Editing a nanobody against a DUF4398 domain

An arginine juts from a helix of the target, a DUF4398 domain-containing protein from Gammaproteobacteria, with a proline, a valine and an aspartate close by. The binder facing this patch is a nanobody. Nothing here is measured: every structure and every effect on binding is a prediction.

Target sequence: MLNSVKPHWRALSLPALLTMMFIALPGCSSTPKPVAEMSAAETALNSAENEDATKHAPVRMDRARQKMKQAKLELAKENYESAKRLAEEAQADAELAKAITAKAEADRAVSELENSIKVLREEIMRARKRQ

Starting nanobody: QVQLVESGGGLVQAGDSLRLSCAASGLTFSDYAMGWFRQAPGREREFVASIDTNGRTLYGTDSVKGRFAISRDNAKNTMYLQMNSLKPEDTAVYYCAADREGVFEGGADYWGQGTQVTVSS

Here is the predicted structure of the unmutated complex.
């Protein structure tokens, strides 16, 4: 036999609500110096430049460069929240430019192989006609 | 219905200048970023220059920067490329492009048919 039934509904008390609100208030806006984010953005931008990403994603690369420049200016002003956000955005734009470039280069390689196969087939056909 | 028509190409000597035009119809020209691309024989198409809806310009390489100037006239629905100090390596088919997002990634929304520019040494 099951023998114990208790009401399980509990009203939230005013002290619990005030405690949660109080915990949410103090000092949350301070951002540490974004050393890792600046370094990651610089690395991504340099990698994209080395892969010639401006050739295939010129506007995306320009946006990445401008955001990195702005991140460095905000860092010098000790505006660490803004510097972090701009660095993260610069990294994202650089990585996208690299992906666009990698796709464009893969598409070119496939096209070159298809053309080489076509030329080879034509030469085989010519060689057969000599027989 | 959208048409981009290039003009102004031709055969010139090294050191000469040419001005390309791209006349657009069938779109709200002021809403589109405009660009020039070129393709030489045996090479992939490359970005030359773009101009956004606010008139901000971008050039593809340092050798194009300083020699070429892109501009637009929204009242005439026309984009221009002034090409100065032309070199044999500038020989290509030049394409006009229009892109609403202004990024030209994976191409553009609309393309012209191209105009040949040939620079002899």
């Amino acid at each position: 036999m099951l023998n114990s039934v208790k009401p399980h509904w509990r009203a939230l008390s005013l002290p619990a609500l005030l405690t949660m609100m109080f915990i949410a208030l103090p000092g949350c806006s301070s951002t540490p110096k974004p050393v890792a984010e600046m370094s990651a953005a610089e690395t991504a931008l340099n990698s994209a430049e080395n892969e010639d990403a401006t050739k295939h994603a010129p506007v995306r690369m320009d946006r990445a460069r401008q955001k990195m420049k702005q991140a460095k200016l905000e860092l010098a002003k000790e505006n660490y929240e803004s510097a972090k956000r701009l660095a993260e955005e610069a990294q994202a734009d650089a990585e996208l430019a690299k992906a666009i470039t990698a796709k464009a280069e893969a598409d070119r390689a496939v096209s070159e192989l298809e053309n080489s196969i076509k030329v080879l087939r034509e030469e085989i056909m010519r060689a057969r006609k000599r027989q | 219905q959208v048409q981009l028509v290039e003009s102004g190409g031709g055969l010139v000597q090294a050191g000469d200048s040419l001005r390309l035009s791209c006349a657009a119809s069938g779109l709200t020209f002021s809403d589109y970023a405009m660009g020039w691309f070129r393709q030489a024989p045996g090479r992939e198409r490359e970005f030359v220059a773009s101009i956004d809806t606010n008139g901000r310009t971008l050039y593809g390489t340092d050798s194009v920067k300083g020699r070429f100037a892109i501009s637009r006239d929204n009242a005439k629905n026309t984009m221009y490329l002034q090409m100065n100090s032309l070199k044999p390596e500038d020989t290509a088919v030049y394409y006009c492009a229009a892109d609403r997002e202004g990024v030209f990634e994976g191409g553009a929304d609309y393309w012209g048919q191209g105009t040949q520019v040939t620079v002899s040494s």

Numbering runs sequentially along each chain and follows no antibody scheme. At the start, the binder's E105 in CDR3 forms a salt bridge with that arginine, the target's R60. In CDR2, R56 pairs with the target's D62, and L58 lies across the target's P58, V59 and D62. From the framework, F47 rests on the target's P58, and E44 pairs with its K55 and R108.

Every edit is to the binder. Each mutant is built from and compared with the best design so far, called the parent sequence.

The first mutant combines S50A and L58G in CDR2. S50 grazes the target's V59, while L58 covers its P58, V59 and D62. This binder is likely looser than the parent sequence. No reliable pose emerges, plausibly because glycine strips away the side chain covering that patch, though S50A may contribute.

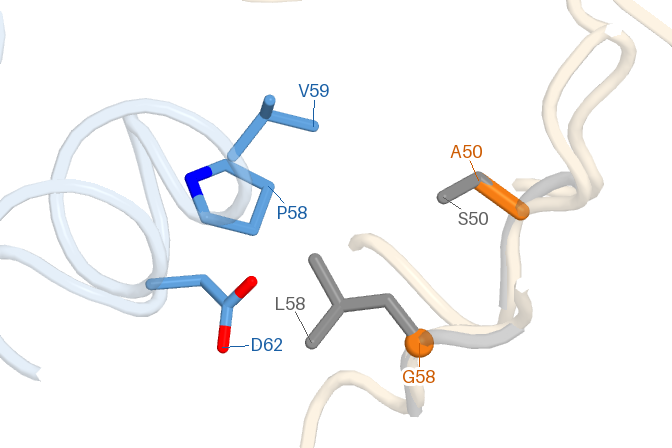
L58G and S50A laid onto the earlier pose near the target's P58, V59 and D62, with old side chains gray, new ones orange and target residues blue. Only one of the repeated predictions is pictured each time, with dashes for its possible hydrogen bonds; a bond that most other predictions lack is treated as absent in the text.

Next come S50T and R56Y, replacing the serine beside the target's V59 and the arginine paired with its D62. The predicted effect is favorable for binding, and both edits enter the parent sequence. T50 makes no steady contact, while Y56 hydrogen-bonds to D62 and packs against it. A ring offering both polarity and surface may suit this aspartate better than a flexible charge, although the edits are not tested apart.

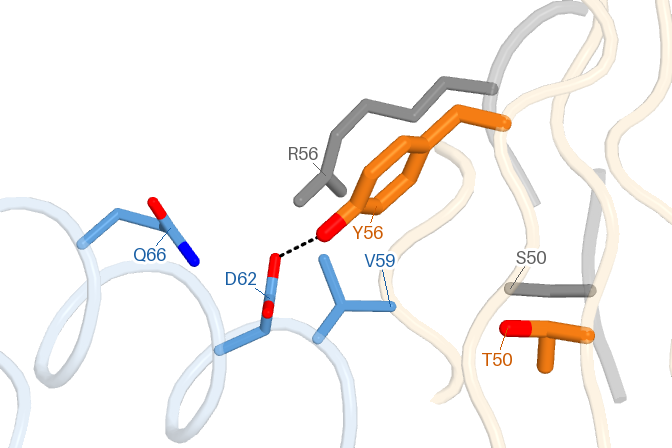
R56Y and S50T with the target's V59, D62 and Q66.

L58K and G102D change the leucine over the target's P58, V59 and D62 and a CDR3 glycine that brushes V59. With these edits, predicted affinity falls steeply. The mutant has no dependable pose. Both edits bring charge near a nonpolar valine, where shedding water would be costly.

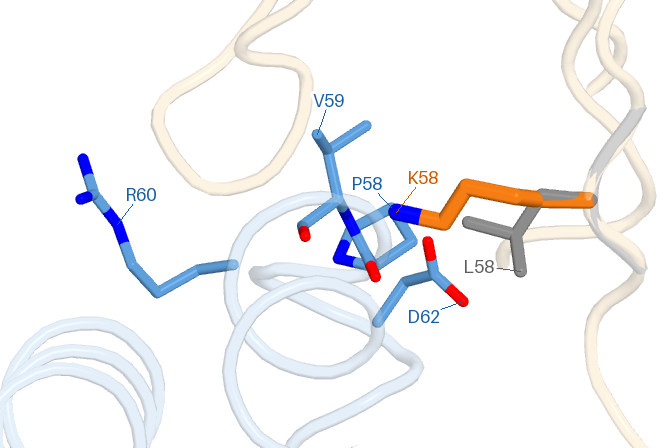
L58K laid onto the earlier pose by the target's P58, V59, R60 and D62.

V103L and E105Q both lie in CDR3, where V103 rests on the target's V59 and E105 lies against its R60 and I100, bridging to the arginine. Against the target, this mutant is predicted to perform on par with the parent sequence, which is retained. L103 still meets V59, and Q105 keeps I100 and hydrogen-bonds to R60, while the binder's L58 slips off the target's P58. An amide can apparently stand in for the charge here, unless the leucine offsets a loss.

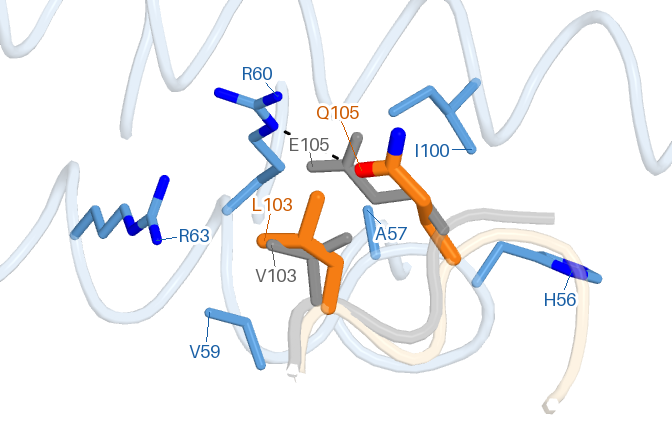
E105Q and V103L with the target's H56, A57, V59, R60, R63 and I100.

D31S alters a CDR1 residue with no steady contact, and E105P replaces the partner of the target's R60 and I100. Given these edits, the mutant is expected to fall far short of the parent sequence. It finds no convincing pose. Proline is the likelier cause, since it cannot pair with arginine and constrains the loop's backbone.

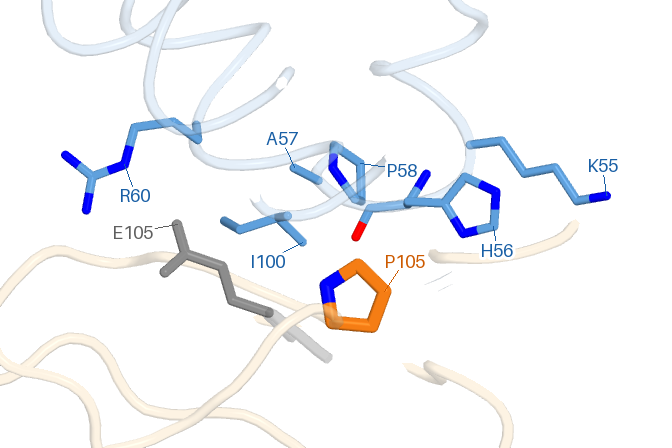
E105P with the target's K55, H56, A57, P58, R60 and I100.

L58F and E105N change the leucine on the target's P58, V59 and D62 along with the glutamate at its R60 and I100. The pair is a probable impairment, and a large one. No pose is trustworthy. Asparagine is neutral and shorter than glutamate, so it may fail to reach R60; the phenylalanine cannot be judged separately.

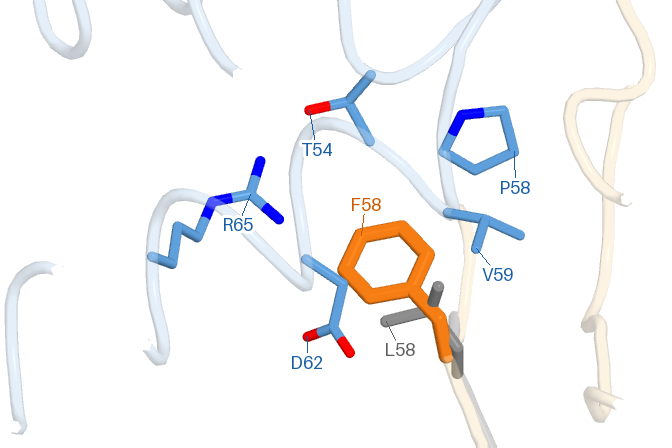
L58F with the target's T54, P58, V59, D62 and R65.

Y56I and E105Q replace the tyrosine bonded to the target's D62 and the glutamate paired with its R60. This binder is likely far looser than the parent sequence, and it has no settled pose. Since Q105 was tolerated earlier, suspicion falls on isoleucine, which cannot hydrogen-bond to D62, or on weakening both polar contacts together.

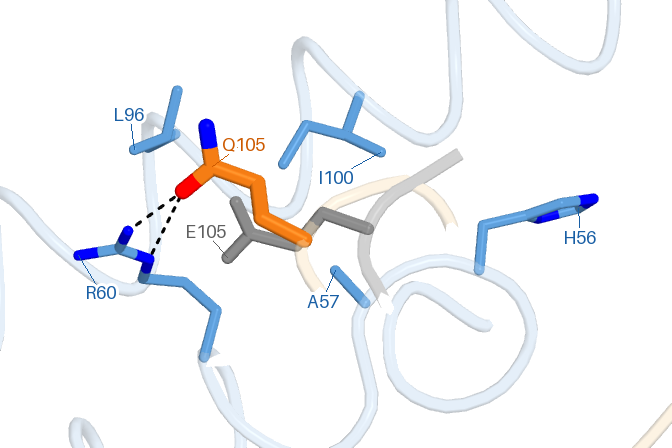
E105Q with the target's H56, A57, R60, L96 and I100.

L58Y accompanies F104E in CDR3. L58 covers the target's P58, V59 and D62, while F104 only skims its H56, P58 and V59. The computed effect is strongly unfavorable, and no reliable pose is found. A charge may sit badly beside the proline and valine, or the tyrosine may crowd its patch.

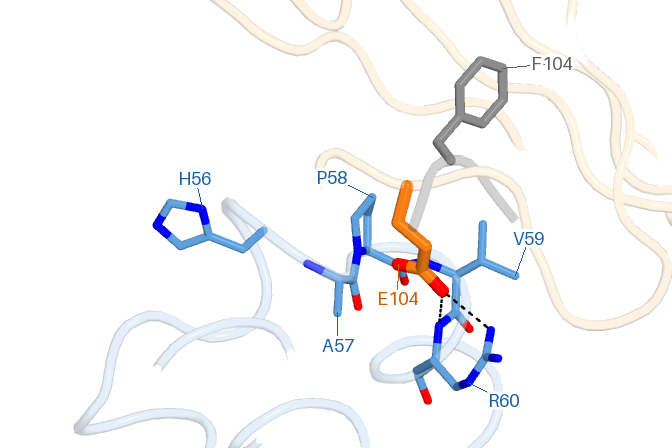
F104E with the target's H56, A57, P58, V59 and R60.

L58I and V103L change two residues lying on the target's V59, with L58 also touching its P58 and D62. Through these edits, predicted affinity rises, and both join the parent sequence. I58 packs on V59 and D62, and L103 stays on V59. The binder's E105 keeps its salt bridge to the target's R60 but no longer packs against it. A better nonpolar fit around the valine is plausible, though the contacts show no clear gain.

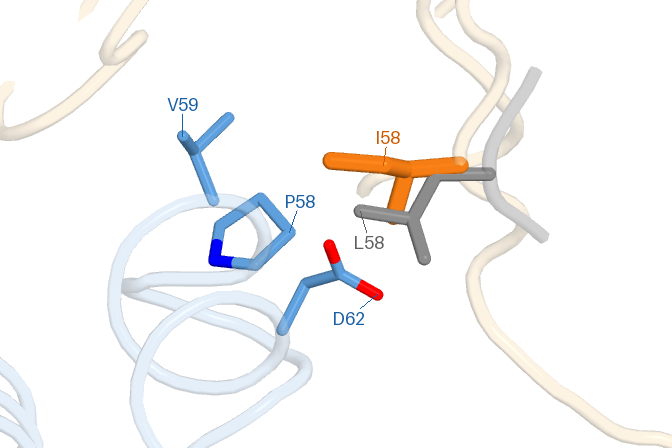
L58I with the target's P58, V59 and D62.

G102K and F104N replace CDR3 residues that lightly touch the target's V59 and H56, respectively. Against the target, the mutant is predicted to perform far worse than the parent sequence, with no credible pose. Such faint contacts hardly explain this; the glycine and the ring may instead help shape the loop.

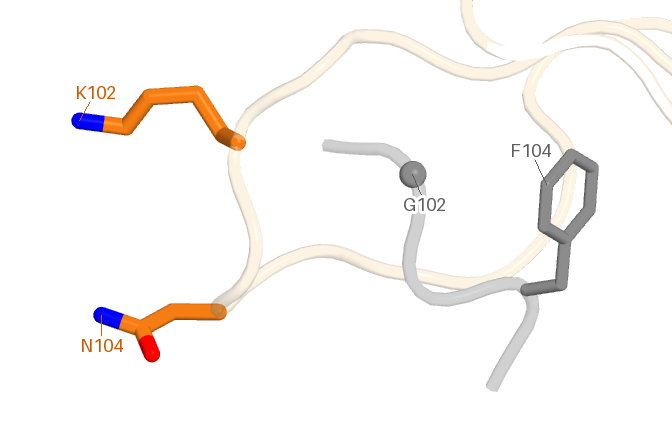
F104N and G102K laid onto the earlier pose, with no target residue near enough to draw.

Y56R restores the starting arginine where tyrosine bonds to the target's D62, and E105P removes the glutamate at its R60 and I100. Given these edits, the mutant is expected to fall well short of the parent sequence. Its placement is uncertain. Arginine supported a pose in the starting design, so proline is again the stronger suspect.

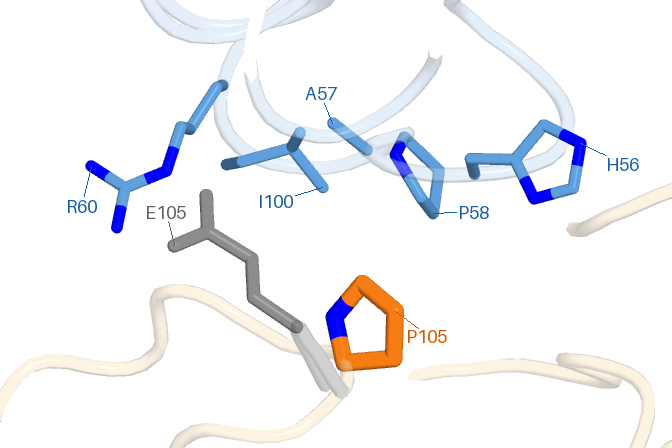
E105P with the target's H56, A57, P58, R60 and I100.

Y56K and G102S change the tyrosine on the target's D62 and the glycine near its V59. Together they are a probable impairment. K56 makes a salt bridge with D62 without the ring's packing, S102 just brushes V59, and the binder's E44 loses its packing on the target's K55. This fits the idea that charge alone serves D62 less well than tyrosine, though the serine may also cost something.

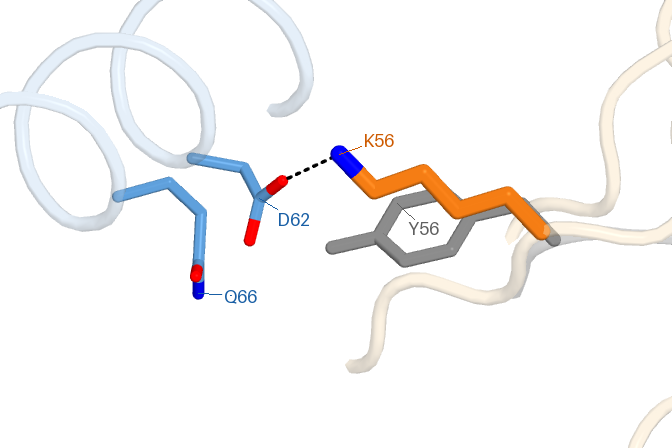
Y56K with the target's D62 and Q66.

I58Y and E105L replace the isoleucine on the target's V59 and D62 and the glutamate at its R60 and I100. The binder is likely much looser than the parent sequence, and no dependable pose appears. Leucine could suit I100 but offers R60 no polar partner, and the tyrosine may add to the loss.

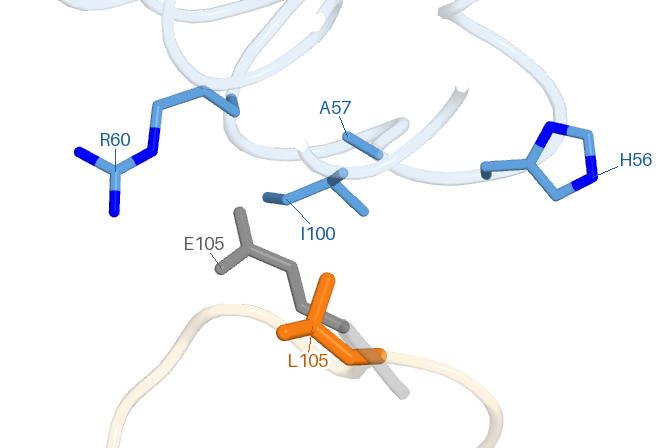
E105L with the target's H56, A57, R60 and I100.

G102L and E105Q alter the glycine grazing the target's V59 and the glutamate at its R60 and I100. The predicted effect is heavily unfavorable. L102 gains no real hold on V59, Q105 keeps I100 but makes no bond to R60, and the binder's E44 stops packing on the target's K55. A bulky residue at 102 may shift the loop enough to deny glutamine its hydrogen bond.

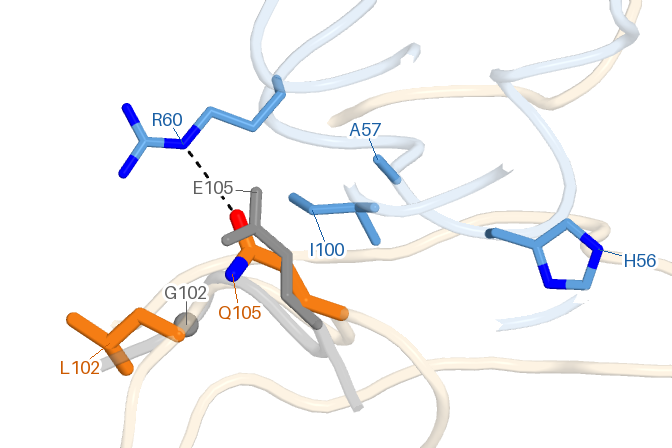
E105Q and G102L with the target's H56, A57, R60 and I100.

Y56K and F104T remove two rings, one bonded to the target's D62 and one skimming its H56. With these edits, modelled affinity drops sharply and no reliable pose remains. K56 kept a pose when paired with G102S, so losing F104 probably adds damage, perhaps by unsettling CDR3.

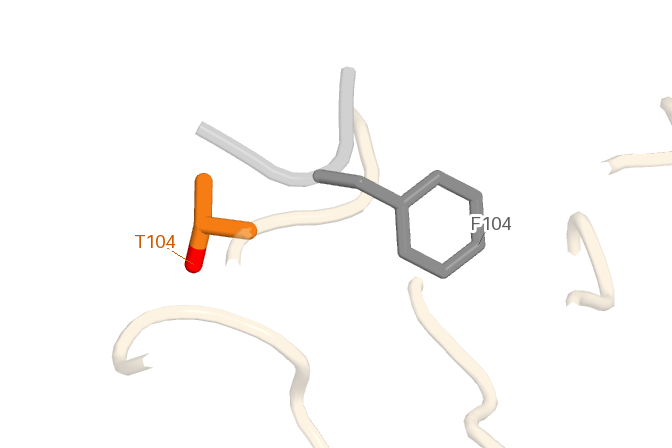
F104T laid onto the earlier pose, with no target residue near enough to draw.

T50S and I58F change a threonine that now grazes the target's V59 and the isoleucine on its V59 and D62. Against the target, this mutant is predicted to outperform the parent sequence, and both edits are kept. S50 still grazes V59, while F58 packs on V59 and D62 and reaches the target's R63. The binder's F47 gains contact with V59, and the backbones of its T57 and Y59 hydrogen-bond to the target's Q66 and D62, respectively. In exchange, Y56 loses its hydrogen bond, and E44 its packing on the target's K55 and R108. The broader ring may seat CDR2 closer to the helix, which suggests that the earlier loss with L58F owed more to E105N or to the different parent sequence.

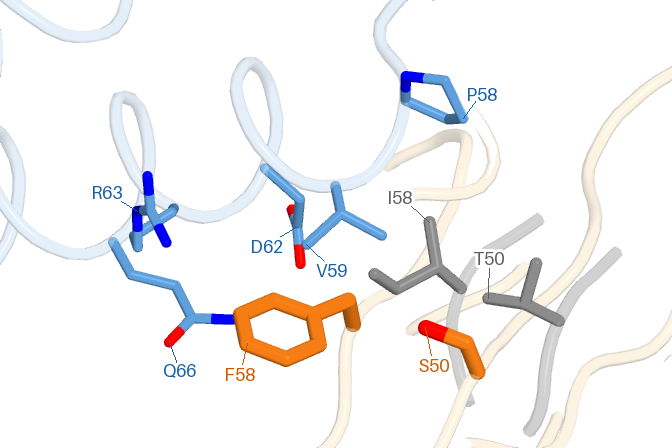
I58F and T50S with the target's P58, V59, D62, R63 and Q66.

This mutant is the best overall. It differs from the start by R56Y, L58F and V103L, has a confidently modelled interface, and is predicted to bind far better.

Final nanobody: QVQLVESGGGLVQAGDSLRLSCAASGLTFSDYAMGWFRQAPGREREFVASIDTNGYTFYGTDSVKGRFAISRDNAKNTMYLQMNSLKPEDTAVYYCAADREGLFEGGADYWGQGTQVTVSS

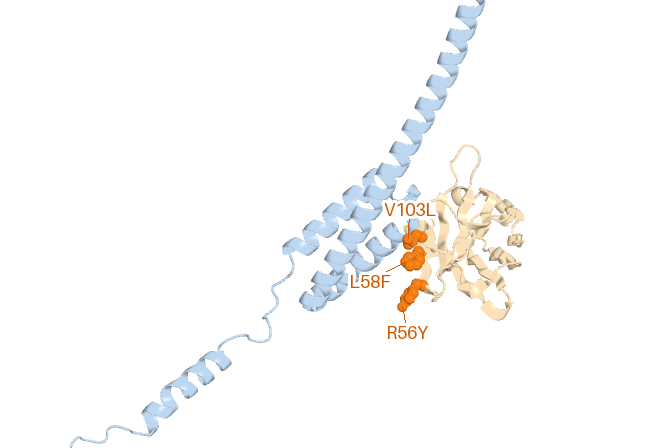
The final complex, with the target pale blue, the binder pale orange and side chains that differ from the start as orange spheres.

For this target, the predictions favor nonpolar cover around its V59, supplied by the binder's F47, F58 and L103. They favor glutamate at binder position 105, pairing with the target's R60 and packing on its A57 and I100; glutamine holds up in only one combination. Tyrosine at binder position 56 fares better than the positive charges tried, although its hydrogen bond does not persist. Around this core, the binder's E44 pairs with the target's K55, and the backbones of its T57, Y59 and G60 bond to the target's Q66, D62 and R65, respectively.

The predictions disfavor glycine, lysine or tyrosine at binder position 58, proline, asparagine or leucine at 105, and the replacements tried for G102 and F104, despite how little those two touch the target. Because every edit came with a partner, these preferences are inferred from combinations.